# Designing a minibinder against peptide deformylase

The target is peptide deformylase from Pseudomonadota, an enzyme that removes the formyl group from newly made proteins. The site combines helices, strands and loops, with both nonpolar and charged side chains.

Target sequence: MNAEIQRIVDDMFETMYAEEGIGLAATQVDIHQRIIVIDVSENRDERLVLINPELLEKSGETGIEEGCLSIPEQRALVPRAEKVKIRALDRDGNPFELEADGLLAICIQHEMDHLVGKLFIDYLSPLKQQRIRQKVEKLDRLNARA

Starting binder, 64 residues: PSEEEYRELRRRLERWLRLVARYFGLRGGPSPEFIREAAREFLRKVEHEYSEEVYNYVKALYGV

All structures and effects on binding described here come from a computational model, not from experiments. Each design modifies the parent, the best binder so far, and replaces it only if predicted affinity is higher.

## 1. F24H

Binder F24, in helix 1, contacts target I64, E66, L103, I106 and H110, and shares a backbone hydrogen bond with target G67. What does F24H do?

Prediction: Predicted affinity is much lower, and the binder cannot be placed reliably. Histidine is probably too polar for this largely hydrophobic pocket.

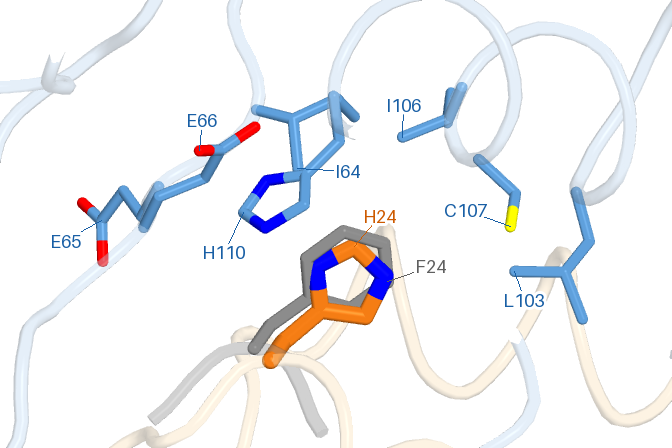
F24H near target I64, L103 and I106, with the old side chain gray, the new one orange and target residues blue. Here and below, any dashes link polar atoms that lie close in one sampled model; only those that persist from model to model count as bonds in the text.

## 2. Y23N

Binder Y23, in helix 1, lies against target I22, G23, C107 and H110 and hydrogen-bonds to target E111. How does Y23N fare?

Prediction: This design has much lower predicted affinity and no dependable binding arrangement. Asparagine likely neither fills the ring's space nor reaches target E111.

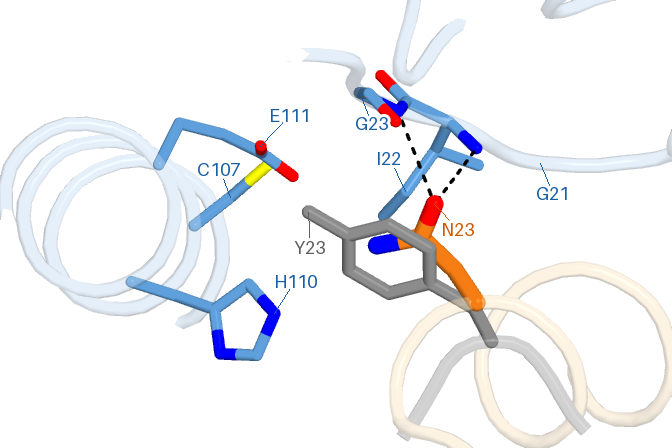
Y23N with target I22, C107, H110 and E111.

## 3. L19R

Binder L19, in helix 1, only grazes target E20 and I22. What follows from L19R?

Prediction: Predicted affinity is higher, and this design becomes the parent. R19 rests against target E20 and hydrogen-bonds to the backbone of target S41 and E42. These bonds from its long, polar side chain apparently outweigh repulsion from nearby target R44.

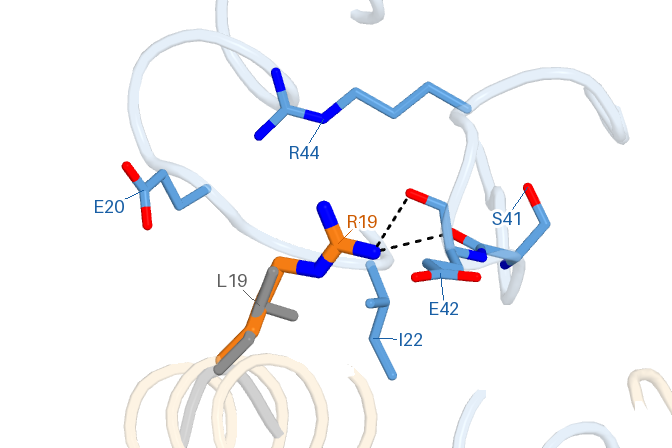
L19R with target E20, S41, E42 and R44.

## 4. R19K and Y23F

In helix 1, binder R19 bonds to the backbone of target S41 and E42, and binder Y23 to target E111. What happens with R19K plus Y23F?

Prediction: The pair gives lower predicted affinity. K19 still touches target E20 and F23 stays in the pocket, but those hydrogen bonds disappear. Either loss could be responsible.

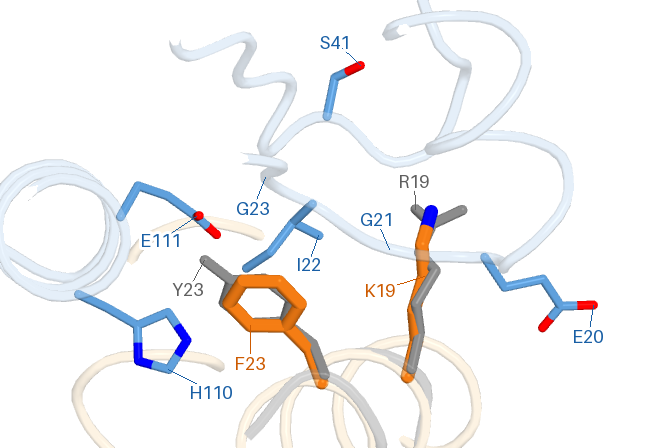
R19K and Y23F with target E20, S41, H110 and E111.

## 5. L26R

L26, in the binder's loop, sits against target E65, E66 and R75. What is the effect of L26R?

Prediction: Predicted affinity is lower. R26 finds no lasting partner, and hydrogen bonds from the binder's loop backbone to target C68 and E65 are lost. Leucine probably steadies the loop by resting on the nonpolar portions of its charged neighbours.

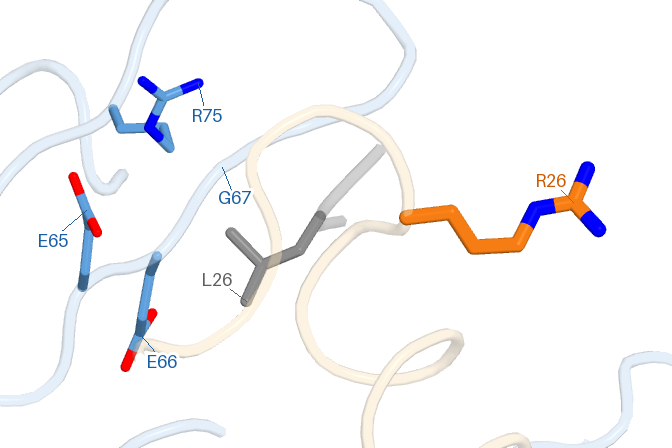
L26R with target E65, E66 and R75.

## 6. E37R

Binder E37, in helix 2, touches target G102 and I106 and hydrogen-bonds to the backbone of target L103. What does the charge reversal E37R do?

Prediction: Predicted affinity is about unchanged, so the parent stays. R37 bonds to target T62 instead, seemingly an even trade.

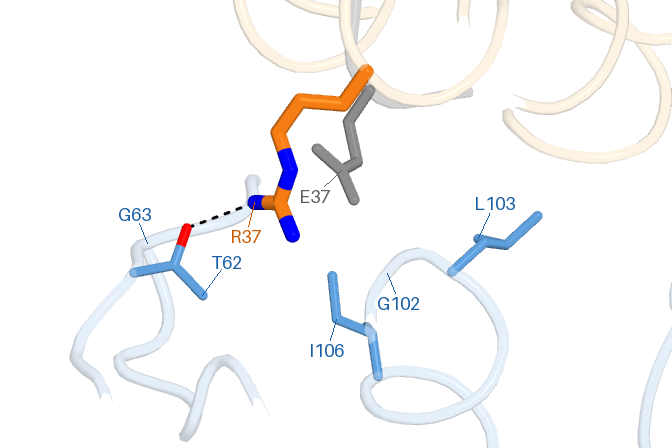
E37R with target T62, G102, L103 and I106.

## 7. R22E

Binder R22, in helix 1, brushes target E19 and L69. How does R22E compare?

Prediction: Predicted affinity holds roughly steady. E22 only skims target L69, suggesting that charge matters little at this peripheral position.

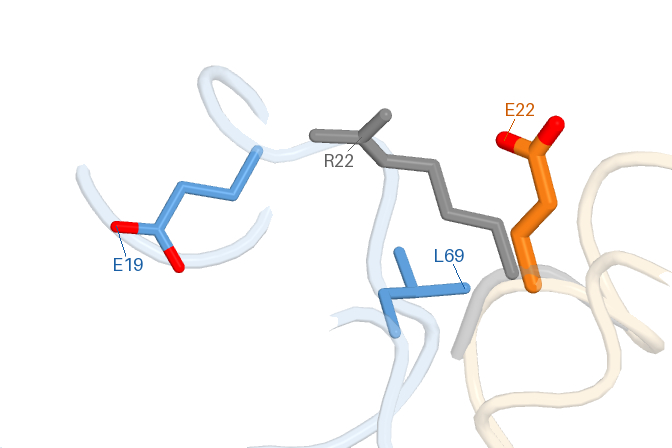
R22E with target E19 and L69.

## 8. L26A

Binder loop residue L26 contacts target E65, E66 and R75. What comes of L26A?

Prediction: The result is lower predicted affinity. A26 hardly reaches target E65 and R75, and the same loop hydrogen bonds vanish as with L26R. Both mutations point to a need for nonpolar bulk here.

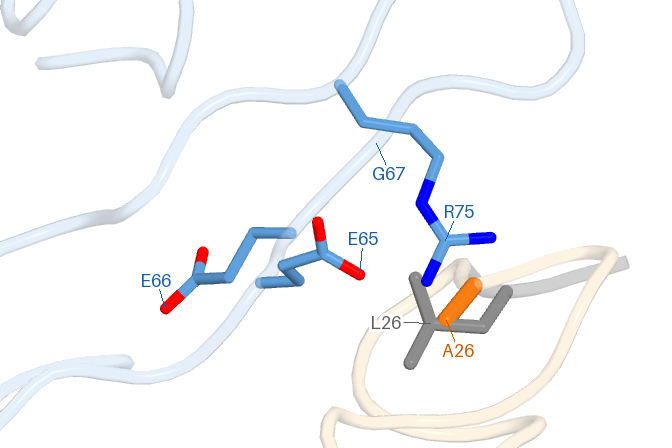
L26A with target E65, E66 and R75.

## 9. G25W

G25, in the binder's loop, shares a backbone hydrogen bond with target C68. What does G25W change?

Prediction: Predicted affinity is much lower, and the modelled complex is uncertain. Tryptophan may crowd the target or disfavor a backbone turn that glycine adopts easily.

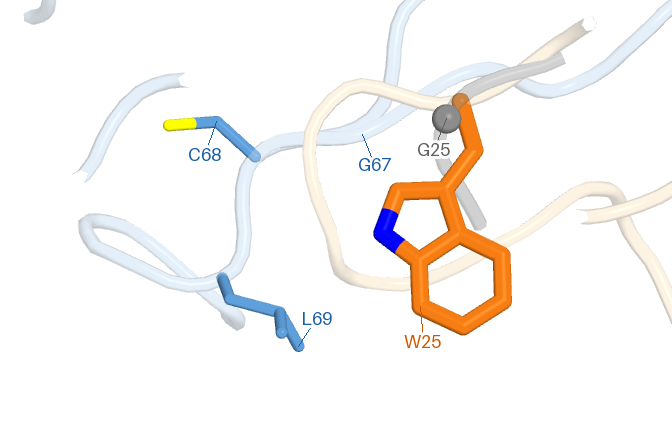
G25W with target G67, C68 and L69.

## 10. R27Q

Binder loop residue R27 touches target P72, and its backbone bonds to target R75. How does R27Q fare?

Prediction: Predicted affinity is essentially the same. Q27 settles against target L69, perhaps compensating for the old contacts. Binder G25 loses its bond to target C68, so that bond alone seems dispensable.

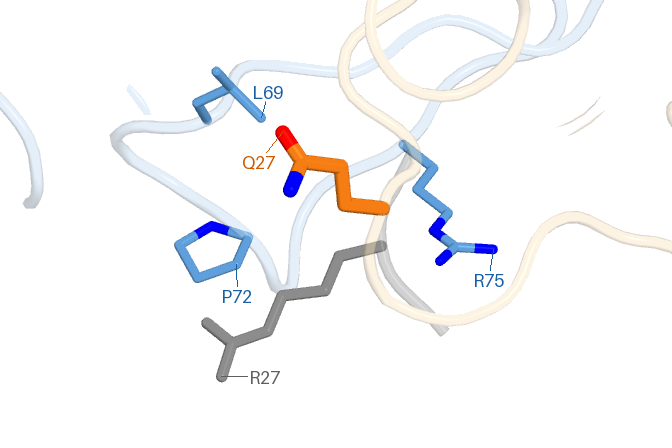
R27Q with target L69, P72 and R75.

## 11. V46Y

Binder V46, in helix 2, makes marginal contact with target E42. What follows from V46Y?

Prediction: This design roughly matches the parent in predicted affinity. Y46 leans on target E42 and bonds to its backbone, while binder W16 rearranges its contacts, losing packing against target I22, V40 and S41. Gains and losses may cancel.

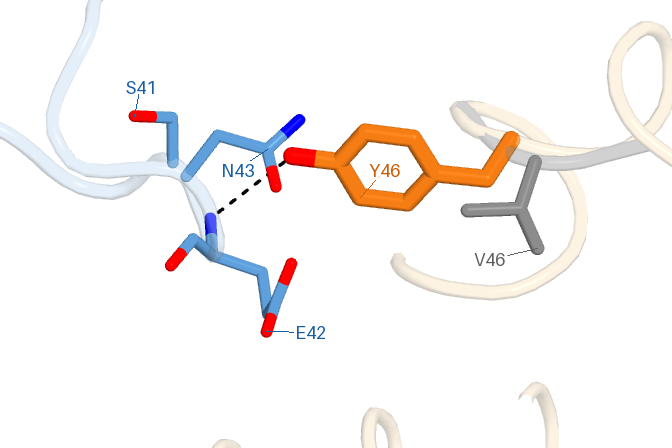
V46Y with target S41, E42 and N43.

## 12. R12Q

Binder R12, in helix 1, forms a salt bridge with target E42. What is the effect of R12Q?

Prediction: Predicted affinity is lower. Q12 has no stable target contact, probably because the shorter, neutral glutamine cannot replace the charge pair.

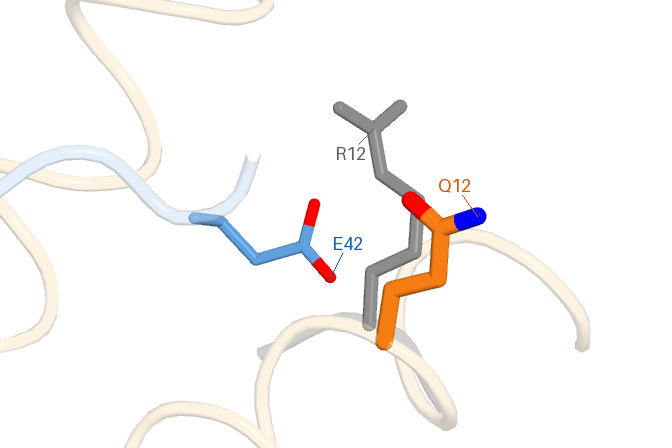
R12Q with target E42.

## 13. G25V and L26F

In the binder's loop, G25 bonds to target C68, and L26 lies against target E65, E66 and R75. What do G25V and L26F do together?

Prediction: They give much lower predicted affinity, with no trustworthy placement of the binder. G25W makes the loss of glycine a plausible cause, but L26F may contribute.

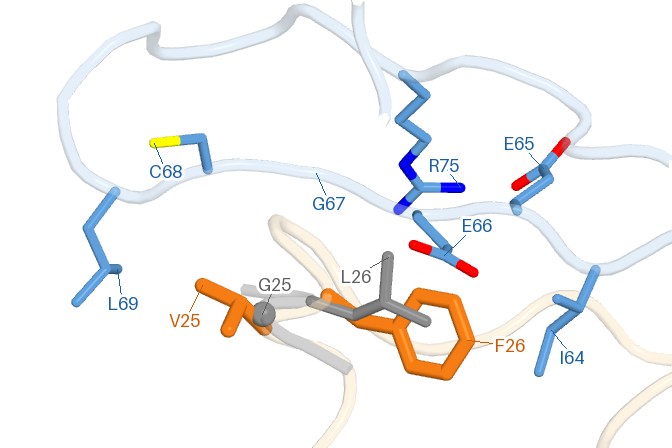
G25V and L26F with target E65, E66, C68 and R75.

## 14. E37Y and K45S

In helix 2, binder E37 contacts target G102, L103 and I106. Binder K45 bonds to the backbone of target V40 and forms a salt bridge with target E46. What happens with E37Y plus K45S?

Prediction: Predicted affinity stays about level. Y37 rests on target I106, while S45 makes no persistent contact. The salt bridge seems unimportant, unless tyrosine offsets its loss.

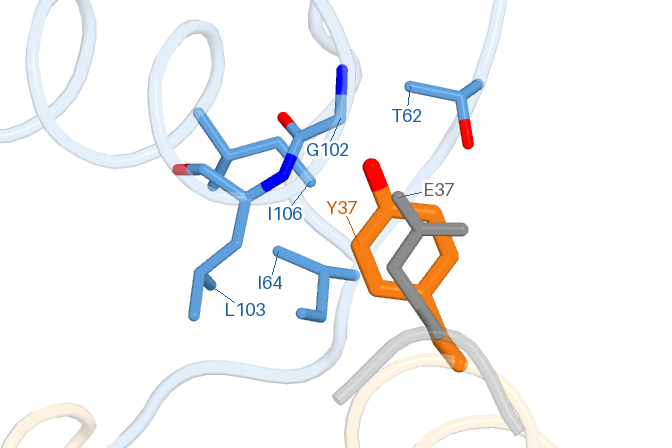
E37Y with target G102, L103 and I106.

## 15. E37R and A38H

Binder E37 contacts target G102, L103 and I106, while its helix 2 neighbour A38 has no regular target partner. What comes of combining E37R and A38H?

Prediction: Predicted affinity is much higher, making this the parent. R37 hydrogen-bonds to target T62 and lies against target T62 and I64, while H38 just grazes target L103. Since E37R alone changes little, A38H matters, either independently or together with R37. Its sparse contact does not explain so large a gain.

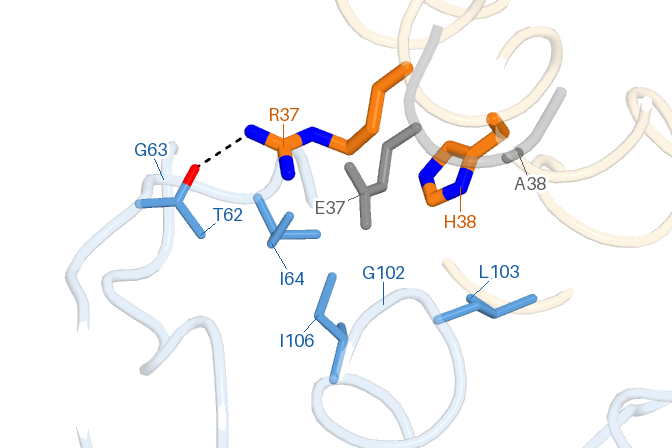
E37R and A38H with target T62, I64 and L103.

## 16. R44E

Binder R44, in helix 2, has no sustained contact with the target. How does R44E compare?

Prediction: There is no clear change in predicted affinity. E44 also stays unengaged, which likely explains why either charge is tolerated.

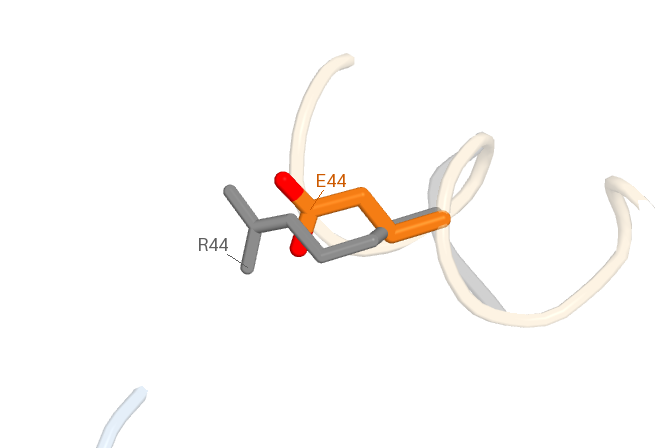
R44E, with no target residue close enough to be drawn.

## 17. S31A

Binder loop residue S31 hydrogen-bonds to target E65 through both backbone and side chain. What does S31A do?

Prediction: Predicted affinity is about the same. A31 keeps the backbone bond, suggesting that serine's hydroxyl adds little.

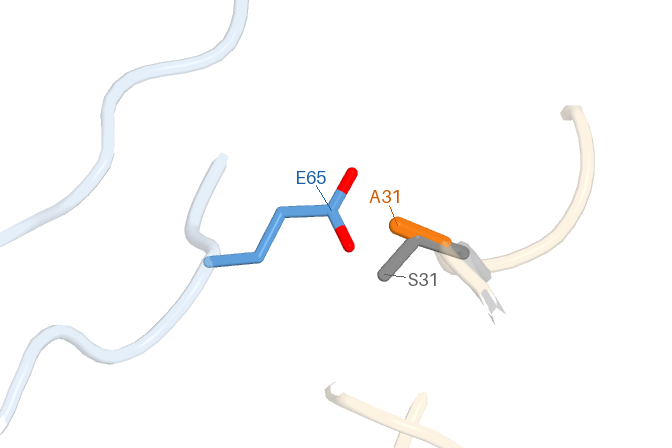
S31A with target E65.

## What the predictions favor

Design 15 is the best overall. It carries L19R, E37R and A38H, and its predicted affinity is much higher than the starting binder's, with a confidently modelled interface.

Final sequence: PSEEEYRELRRRLERWLRRVARYFGLRGGPSPEFIRRHAREFLRKVEHEYSEEVYNYVKALYGV

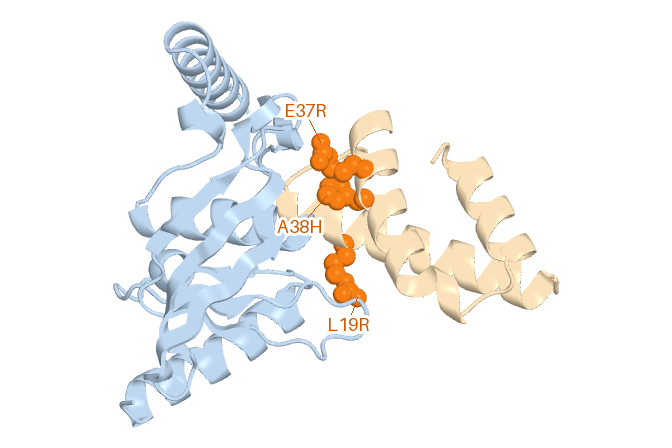
The final complex, with the target pale blue, the binder pale orange and side chains that differ from the start as orange spheres.

The predictions favor an aromatic core on the binder: Y23 reaching target E111, and F24 filling the pocket around target I64, L103 and I106. Binder W16 and V20 add nonpolar packing, though neither is varied here. The following loop does best with glycine at 25 and leucine's nonpolar bulk at 26.

Around this core, the predictions favor arginine at binder position 12 to pair with target E42, arginine at 19 to bond to the target backbone, and R37 together with H38. Binder positions 22, 27, 31, 44 and 46 tolerate the substitutions tried. The changes to avoid are polar replacements for the aromatic core, bulk at 25, a small or charged residue at 26, loss of the charge at 12, and combining R19K with Y23F.